Student: The target is a DUF6522 family protein from Xanthomonadaceae, possibly just one domain of it, and the binder is an antibody Fv.

Target sequence: MPTSPIEVSAAPIAQGLDLPLERFRELMETRRITTLCERGTGEDSGTYRFTFYYGKARLRVLTDATGRILQLPVE

Starting design: VH: EVQLVESGGGLVQPGGSLRLSCAASEIPLFLFGLRWVRQAPGKGLEWVSDINIFGWIYYADSVKGRFSISRDNSKNTMYLQMSDLRAEDTAVYYCAREEQHPRGTIDVWGQGTTVTVSS VL: DIQMTQSPASLSASVGDRVTISCQASQDVDNLLNWYQHKPGRAPKLLIFDADKLETGVPSRFSGSGSGTHFTLTISSLQPEDIATYYCLQDLYPPRTFGGGTKVEIK

Predicted starting complex, target first:
Amino acid sequence: MPTSPIEVSAAPIAQGLDLPLERFRELMETRRITTLCERGTGEDSGTYRFTFYYGKARLRVLTDATGRILQLPVE
Amino acid sequence: EVQLVESGGGLVQPGGSLRLSCAASEIPLFLFGLRWVRQAPGKGLEWVSDINIFGWIYYADSVKGRFSISRDNSKNTMYLQMSDLRAEDTAVYYCAREEQHPRGTIDVWGQGTTVTVSS
Amino acid sequence: DIQMTQSPASLSASVGDRVTISCQASQDVDNLLNWYQHKPGRAPKLLIFDADKLETGVPSRFSGSGSGTHFTLTISSLQPEDIATYYCLQDLYPPRTFGGGTKVEIK
């Protein structure tokens, strides 16, 4: 199962921002949505936090080193 | 700190194929948008291709159907598979990483690998 | 496709001079315009992003301005280490496009 390349899945992110996937793609392409990735340290080693910014909205997800979403926190 | 290293350049005949690699140190590449940019001799910089964290791929019209960008997260490497190479593809090829916040832009470049397409 | 026209193609200036480089887009690119410095044999280096924001570690003598279709990069006091070719990049839509470059030399 984990032998395939794993990408960060766009659909849960778009849904979390209340956007149709096509609109989310356009907003990503035009830099209207930006992304910050933060590396976990210590106990959190091997995990990464992505924050997606869209206007005032922020959506945070936690992933493993392959990009698999482990946790989708509610803002 | 974070370094991108291109490899795989060389001399190839027109119509030939070549695969470029971009390896990263220190951090998984899938966390960033990644790009290929080239510079032909005596010319300016030209965008070639992007792949983003979702695996969405974009190509310049001049290379569509001939070039294929991909990445292998297990090897922490991005690739550019070039096919049906032409003289105008002769260039230094750079891989680049996109800083995502507050706005995405290319913040880290590799040093380049040279592709020469000549008989 | 969005065409980026950069001028001048080259210039010569003395140390201490104020240098201005312009970049014209064929369509509105909002503020999604970046400036890069490229020295032969080296990787390109980001100077200005989003038209007017200075990248970390870039000397404050560099500045950018503009929005929409007309943008400028200014070097307030040219230094010998600023000899390079400078490129604008519109990053709004694929295909992303660079200007033709401006070669800056010391006379």
């Amino acid at each position: 199962m984990p032998t395939s390349p794993i990408e960060v899945s766009a659909a849960p992110i778009a849904q979390g921002l209340d956007l149709p996937l096509e609109r989310f793609r356009e907003l990503m392409e035009t830099r209207r949505i930006t992304t910050l990735c933060e590396r976990g340290t210590g106990e959190d080693s091997g995990t990464y936090r992505f924050t997606f910014y869209y206007g005032k909205a922020r959506l945070r997800v936690l992933t493993d080193a392959t990009g698999r979403i482990l946790q989708l926190p509610v803002e | 700190e974070v370094q991108l290293v291109e490899s795989g350049g060389g001399l190839v005949q027109p119509g030939g194929s070549l695969r470029l690699s971009c390896a990263a140190s220190e951090i998984p590449l899938f966390l960033f948008g990644l790009r290929w940019v080239r510079q032909a001799p005596g010319k300016g910089l030209e965008w070639v291709s992007d792949i983003n964290i979702f695996g969405w791929i974009y190509y310049a019209d001049s290379v569509k159907g001939r070039f294929s960008i991909s990445r292998d997260n297990s090897k922490n490497t991005m690739y550019l598979q070039m096919s049906d190479l032409r003289a105008e593809d002769t260039a230094v090829y750079y891989c680049a990483r996109e800083e995502q916040h507050p706005r995405g832009t290319i913040d880290v470049w590799g040093q380049g690998t040279t592709v020469t397409v000549s008989s | 496709d969005i065409q980026m026209t950069q001028s001048p193609a080259s210039l010569s200036a003395s140390v201490g001079d104020r240098v201005t480089i312009s970049c014209q887009a064929s369509q509105d690119v909002d503020n999604l315009l970046n400036w890069y410095q490229h020295k032969p044999g080296r990787a390109p280096k980001l100077l200005i992003f989003d038209a007017d924001k200075l990248e970390t570690g870039v000397p404050s003598r560099f500045s950018g301005s503009g929005s929409g279709t007309h943008f400028t990069l200014t070097i307030s006091s040219l230094q010998p280490e600023d000899i390079a070719t400078y490129y604008c990049l519109q990053d709004l839509y694929p295909p992303r496009t660079f200007g033709g470059g401006t070669k800056v030399e010391i006379k």

How does this design sit on the target?

Tutor: Every structure and change in binding discussed here is computed rather than measured. Binder residues carry H: or L: for the heavy or light chain, target residues have no prefix, and numbering runs sequentially along each chain.

In CDR-H2, H:I53, H:F54 and H:W56 cover a hydrophobic patch that includes A10, F24, M28, F50 and F52, and H:I53 makes a backbone hydrogen bond with V8. In CDR-H1, H:F30 rests against A65 and T66, and H:L31 against C37 and Y48. CDR-H3 reaches T35 and Y53. The light chain meets a basic loop, where L:D91 forms a salt bridge with R31 and L:D30 with R32. The best design so far will be our reference.

Student: What does H:F54→M do in the first trial?

Tutor: It is predicted to weaken binding. The phenylalanine lies among V8, S9, A10, F24, M28 and F52. Methionine keeps most of these neighbours but loses S9, and the hydrogen bond from H:Y58 to R25 goes too. A flexible chain probably fills this partly aromatic site less well than a flat, rigid ring.

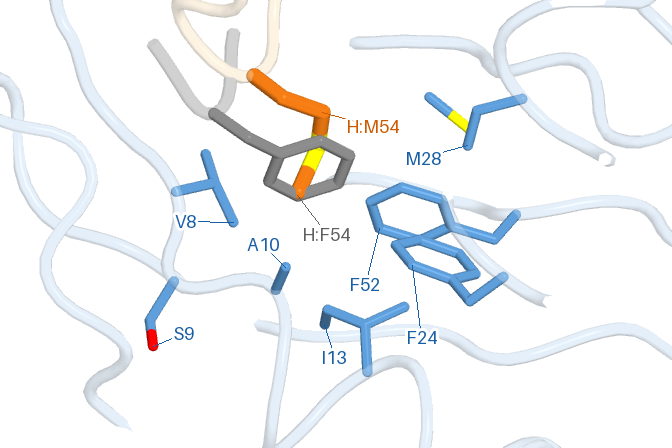
H:F54→M near V8, A10, F24, M28 and F52, with the old side chain gray, the new one orange and the target's residues blue. In every panel, a dashed line is a polar contact in that particular model; the description keeps to bonds found in a majority of the models.

Student: How about H:F54→L together with L:D30→N?

Tutor: The predicted effect is strongly negative. The variant cannot be placed reliably on the target, so there are no new contacts to read. Leucine removes the ring from the hydrophobic patch, and asparagine removes the charge that paired with R32. Either could hurt, and this trial cannot separate them.

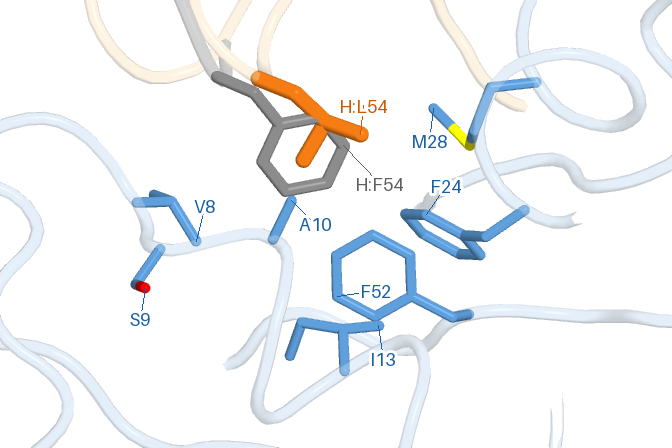
H:F54→L near V8, A10, F24, M28 and F52, with the variant laid onto the earlier design's pose.

Student: And H:F30→Q, in CDR-H1?

Tutor: That is predicted to destabilize the complex severely. H:F30 lies against the loop residues A65 and T66, and with glutamine the binding position becomes uncertain. I infer that a polar amide cannot replace the nonpolar surface the ring offers.

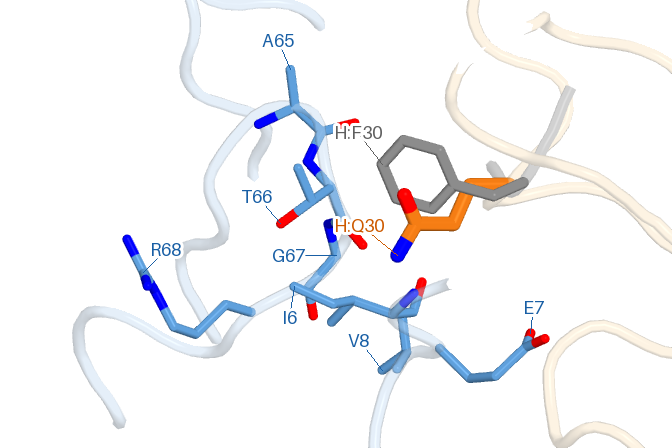
H:F30→Q near I6, V8, A65, T66 and G67, with the variant laid onto the earlier design's pose.

Student: What comes of H:G55→A, in CDR-H2?

Tutor: This swap is predicted to strengthen binding. Glycine only grazes E7, whereas alanine's methyl group sits against it. That added contact is a plausible reason, and alanine may also stiffen the loop between H:F54 and H:W56. The variant becomes the reference.

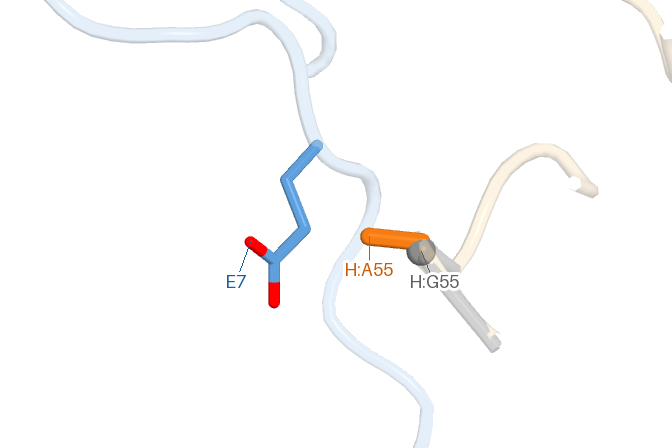
H:G55→A beside the target's E7.

Student: Next is H:L31→Y.

Tutor: It is predicted to be deleterious. In the reference, leucine touches C37, Y48 and F50 on the target's strands. Tyrosine keeps C37 and Y48 but loses F50, and the backbone hydrogen bond between H:I53 and V8 disappears. The larger ring seems to fit poorly and disturb the neighbouring loop, so leucine stays.

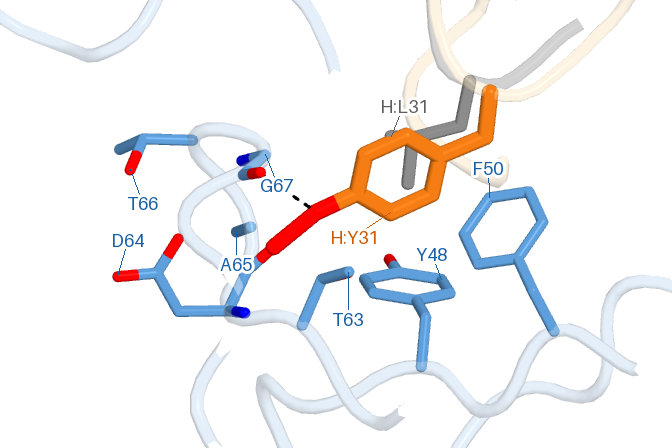
H:L31→Y near Y48, F50 and the stretch from T63 to G67.

Student: What about H:L31→I with L:P94→Y?

Tutor: The pair is predicted to stabilize the complex. Isoleucine keeps leucine's contacts with C37, Y48 and F50. In CDR-L3, proline had no consistent partner, while tyrosine lies against E29.

Elsewhere, H:F30 trades I6 for F50 and A65. L:D50 gains a salt bridge with R31, and the positive H:R35 and L:R96 no longer crowd that arginine. Added surface and a better charge arrangement may both help, though neither swap can be credited alone. Both enter the reference.

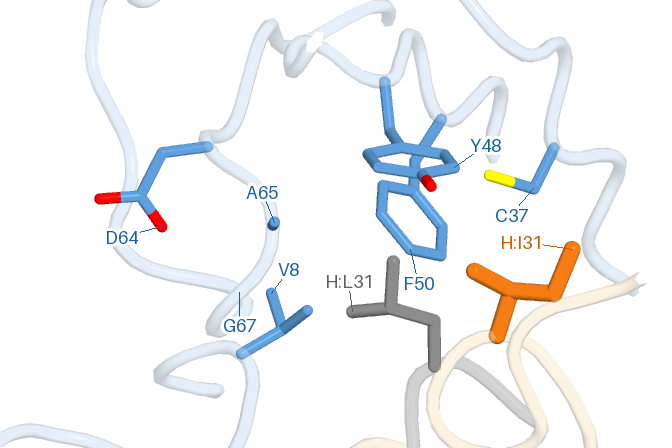
H:L31→I near V8, C37, Y48, F50 and A65.

Student: How does L:R96→G fare?

Tutor: Binding is predicted to weaken sharply. This CDR-L3 arginine donates a hydrogen bond to the backbone of E29, and glycine has no side chain to do so. H:Q100 also loses C37, H:R103 loses its backbone hydrogen bond to R31, and the L:D50 salt bridge breaks. H:E98 pairs with R31 instead and H:F54 reaches I13, but H:R35 is again close to R31. The long side chain probably helps organize this whole region, and it stays.

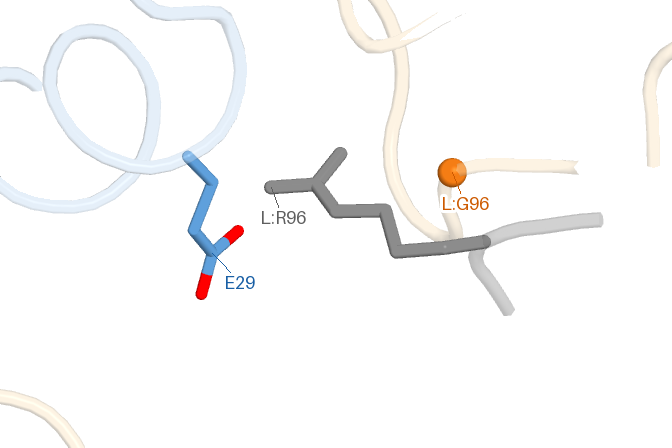
L:R96→G beside the target's E29.

Student: And L:L92→E, in the same loop?

Tutor: Here the predicted effect is positive. Leucine touches T30, and glutamate keeps that contact while adding a salt bridge with R32. An acid suits this basic loop, which likely explains the gain. H:F54 also picks up I13, although H:Y58 loses its hydrogen bond to R25 and H:Q100 lets go of L36 and C37. This is the new reference.

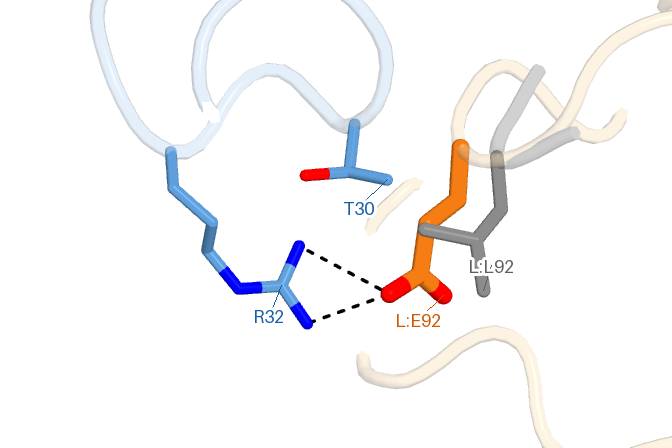
L:L92→E beside T30 and R32.

Student: What happens with L:L32→F and L:R96→K together?

Tutor: They are predicted to be neutral. In CDR-L1, phenylalanine extends leucine's contact with R31 to include R32. Lysine keeps the hydrogen bond to the E29 backbone, which suggests that another long donor can fill a role glycine cannot. The reference is unchanged.

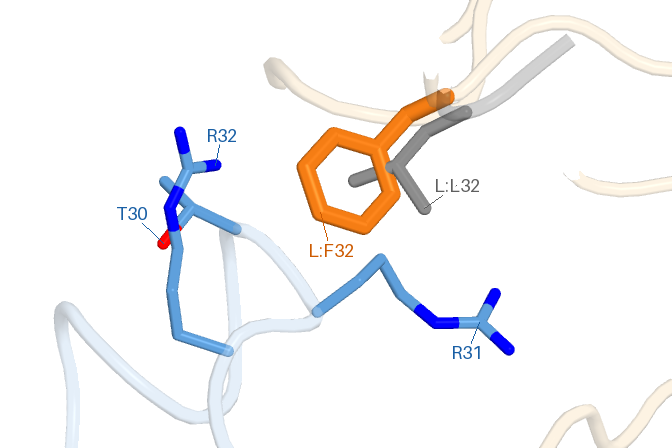
L:L32→F near T30, R31 and R32.

Student: What about H:Q100→N, in CDR-H3?

Tutor: Predicted binding stays about the same. Glutamine only skims R31 and T34, while the shorter asparagine forms a hydrogen bond with R31. Such a bond may merely replace one with water, leaving little net gain. We keep glutamine.

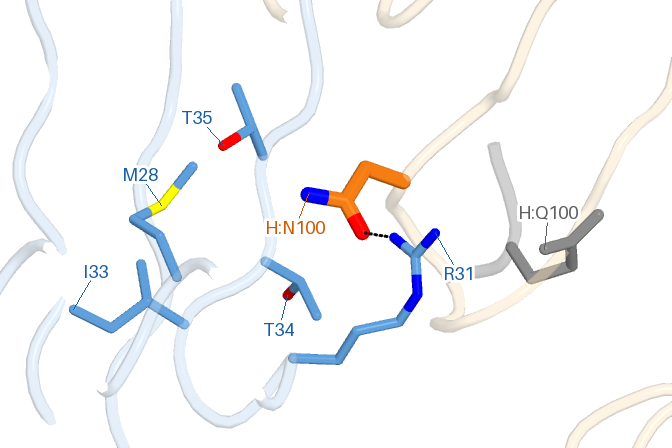
H:Q100→N near R31, T34 and T35, with the old binder laid onto the new pose.

Student: Suppose we combine H:A55→G with L:R96→K.

Tutor: That combination is predicted to destabilize the complex. Glycine gives up the snug contact with E7. Lysine still bonds to the E29 backbone, but its positive charge now sits near R31. Since alanine outdid glycine earlier and lysine appeared in a neutral pair, I suspect the lost methyl, though repulsion may contribute. Neither swap is kept.

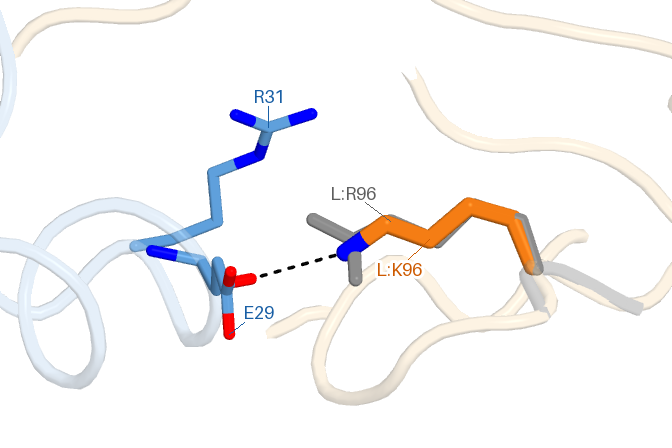
L:R96→K near E29 and R31.

Student: And H:Q100→N alongside L:D30→E?

Tutor: The predicted effect is negligible. This time asparagine rests against T34 and hydrogen bonds to T35, including its backbone, so it seems to have no fixed partner. Glutamate preserves aspartate's salt bridge with R32, and H:I27 gains contact with R39. Either acid appears acceptable at L:30, but the reference stands.

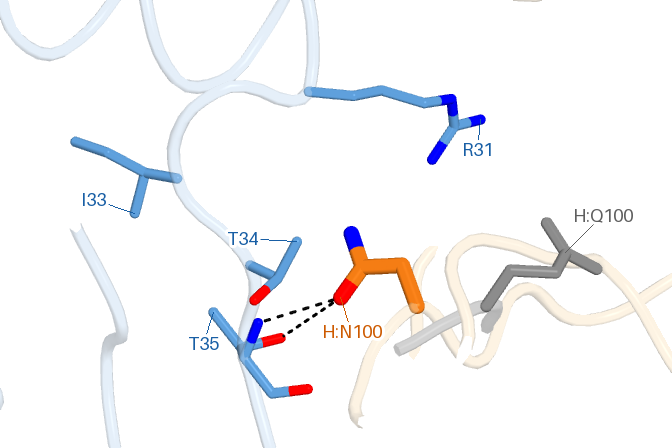
H:Q100→N near R31, I33, T34 and T35.

Student: What does L:L32→F do by itself?

Tutor: It is predicted to be neutral. The ring again touches both R31 and R32, where leucine touches only R31. The contacts do not explain why the wider reach earns nothing, and leucine remains.

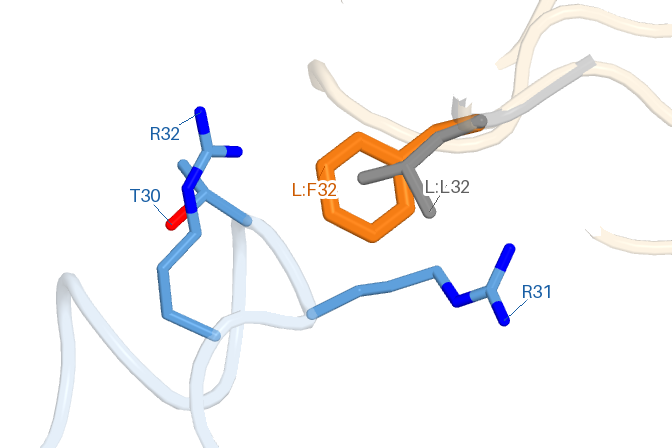
L:L32→F alone, near T30, R31 and R32.

Student: How about H:H101→R with L:L32→F?

Tutor: Together they are predicted to leave binding essentially unchanged. Histidine lies against Y53, whereas arginine touches T34 and makes a backbone hydrogen bond with T35. Phenylalanine spans R31 and R32 as before. As that swap is neutral alone, the CDR-H3 change looks like an even exchange of contacts. Neither is carried forward.

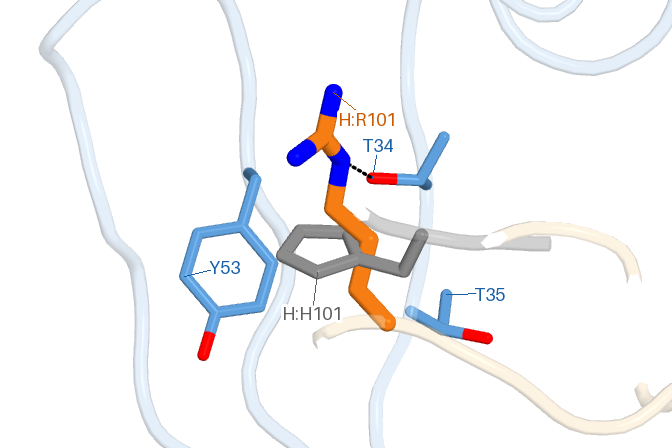
H:H101→R near T34, T35 and Y53.

Student: What follows from L:D30→T with L:D91→Q?

Tutor: These swaps are predicted to be deleterious. The aspartates form salt bridges with R32 and R31 respectively. Threonine only brushes R32, and glutamine has little contact with E29 or R31. L:E92 and L:Y93 also lose T30. Removing both charges probably loosens the light chain's hold on the basic loop, though their shares are unknown. The aspartates stay.

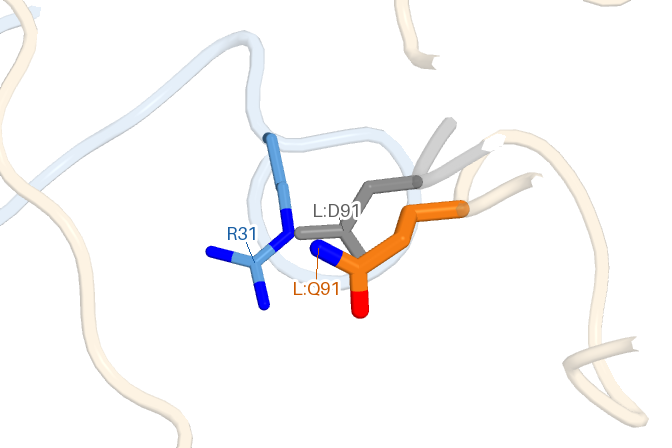
L:D91→Q beside the target's R31.

Student: Which design comes out best overall?

Tutor: The one carrying H:G55→A, H:L31→I, L:P94→Y and L:L92→E. It is predicted to bind far more strongly than the starting design, and its interface is modelled with confidence.

Final design: VH: EVQLVESGGGLVQPGGSLRLSCAASEIPLFIFGLRWVRQAPGKGLEWVSDINIFAWIYYADSVKGRFSISRDNSKNTMYLQMSDLRAEDTAVYYCAREEQHPRGTIDVWGQGTTVTVSS VL: DIQMTQSPASLSASVGDRVTISCQASQDVDNLLNWYQHKPGRAPKLLIFDADKLETGVPSRFSGSGSGTHFTLTISSLQPEDIATYYCLQDEYYPRTFGGGTKVEIK

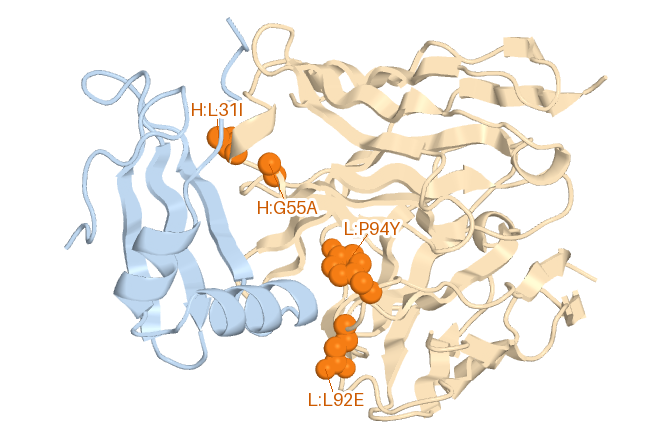
The whole final complex, with the target pale blue, the binder pale orange and side chains that differ from the start as orange spheres.

Student: So what does this target want from a binder?

Tutor: The predictions favor a hydrophobic heavy-chain face beside an acidic light-chain edge. They favor phenylalanine at H:54, against V8, A10, F24, M28 and F52, and at H:30, which ends up among I6, V8, Y48, F50, A65 and G67. H:I53 and H:W56 complete that face, though no swap tests them. H:31 suits a branched aliphatic side chain, and H:55 suits alanine against E7.

On the light chain, they favor acids at L:30, L:91 and L:92, facing R31 and R32, and a long hydrogen bond donor at L:96 for the E29 backbone. Tyrosine at L:94 adds contact with E29, though its benefit is seen only together with H:I31. The swaps tried at L:32, H:100 and H:101 make little predicted difference.

The predictions argue against replacing either key phenylalanine, putting tyrosine at H:31, using glycine at H:55 or L:96, and stripping away the acids that meet the basic loop.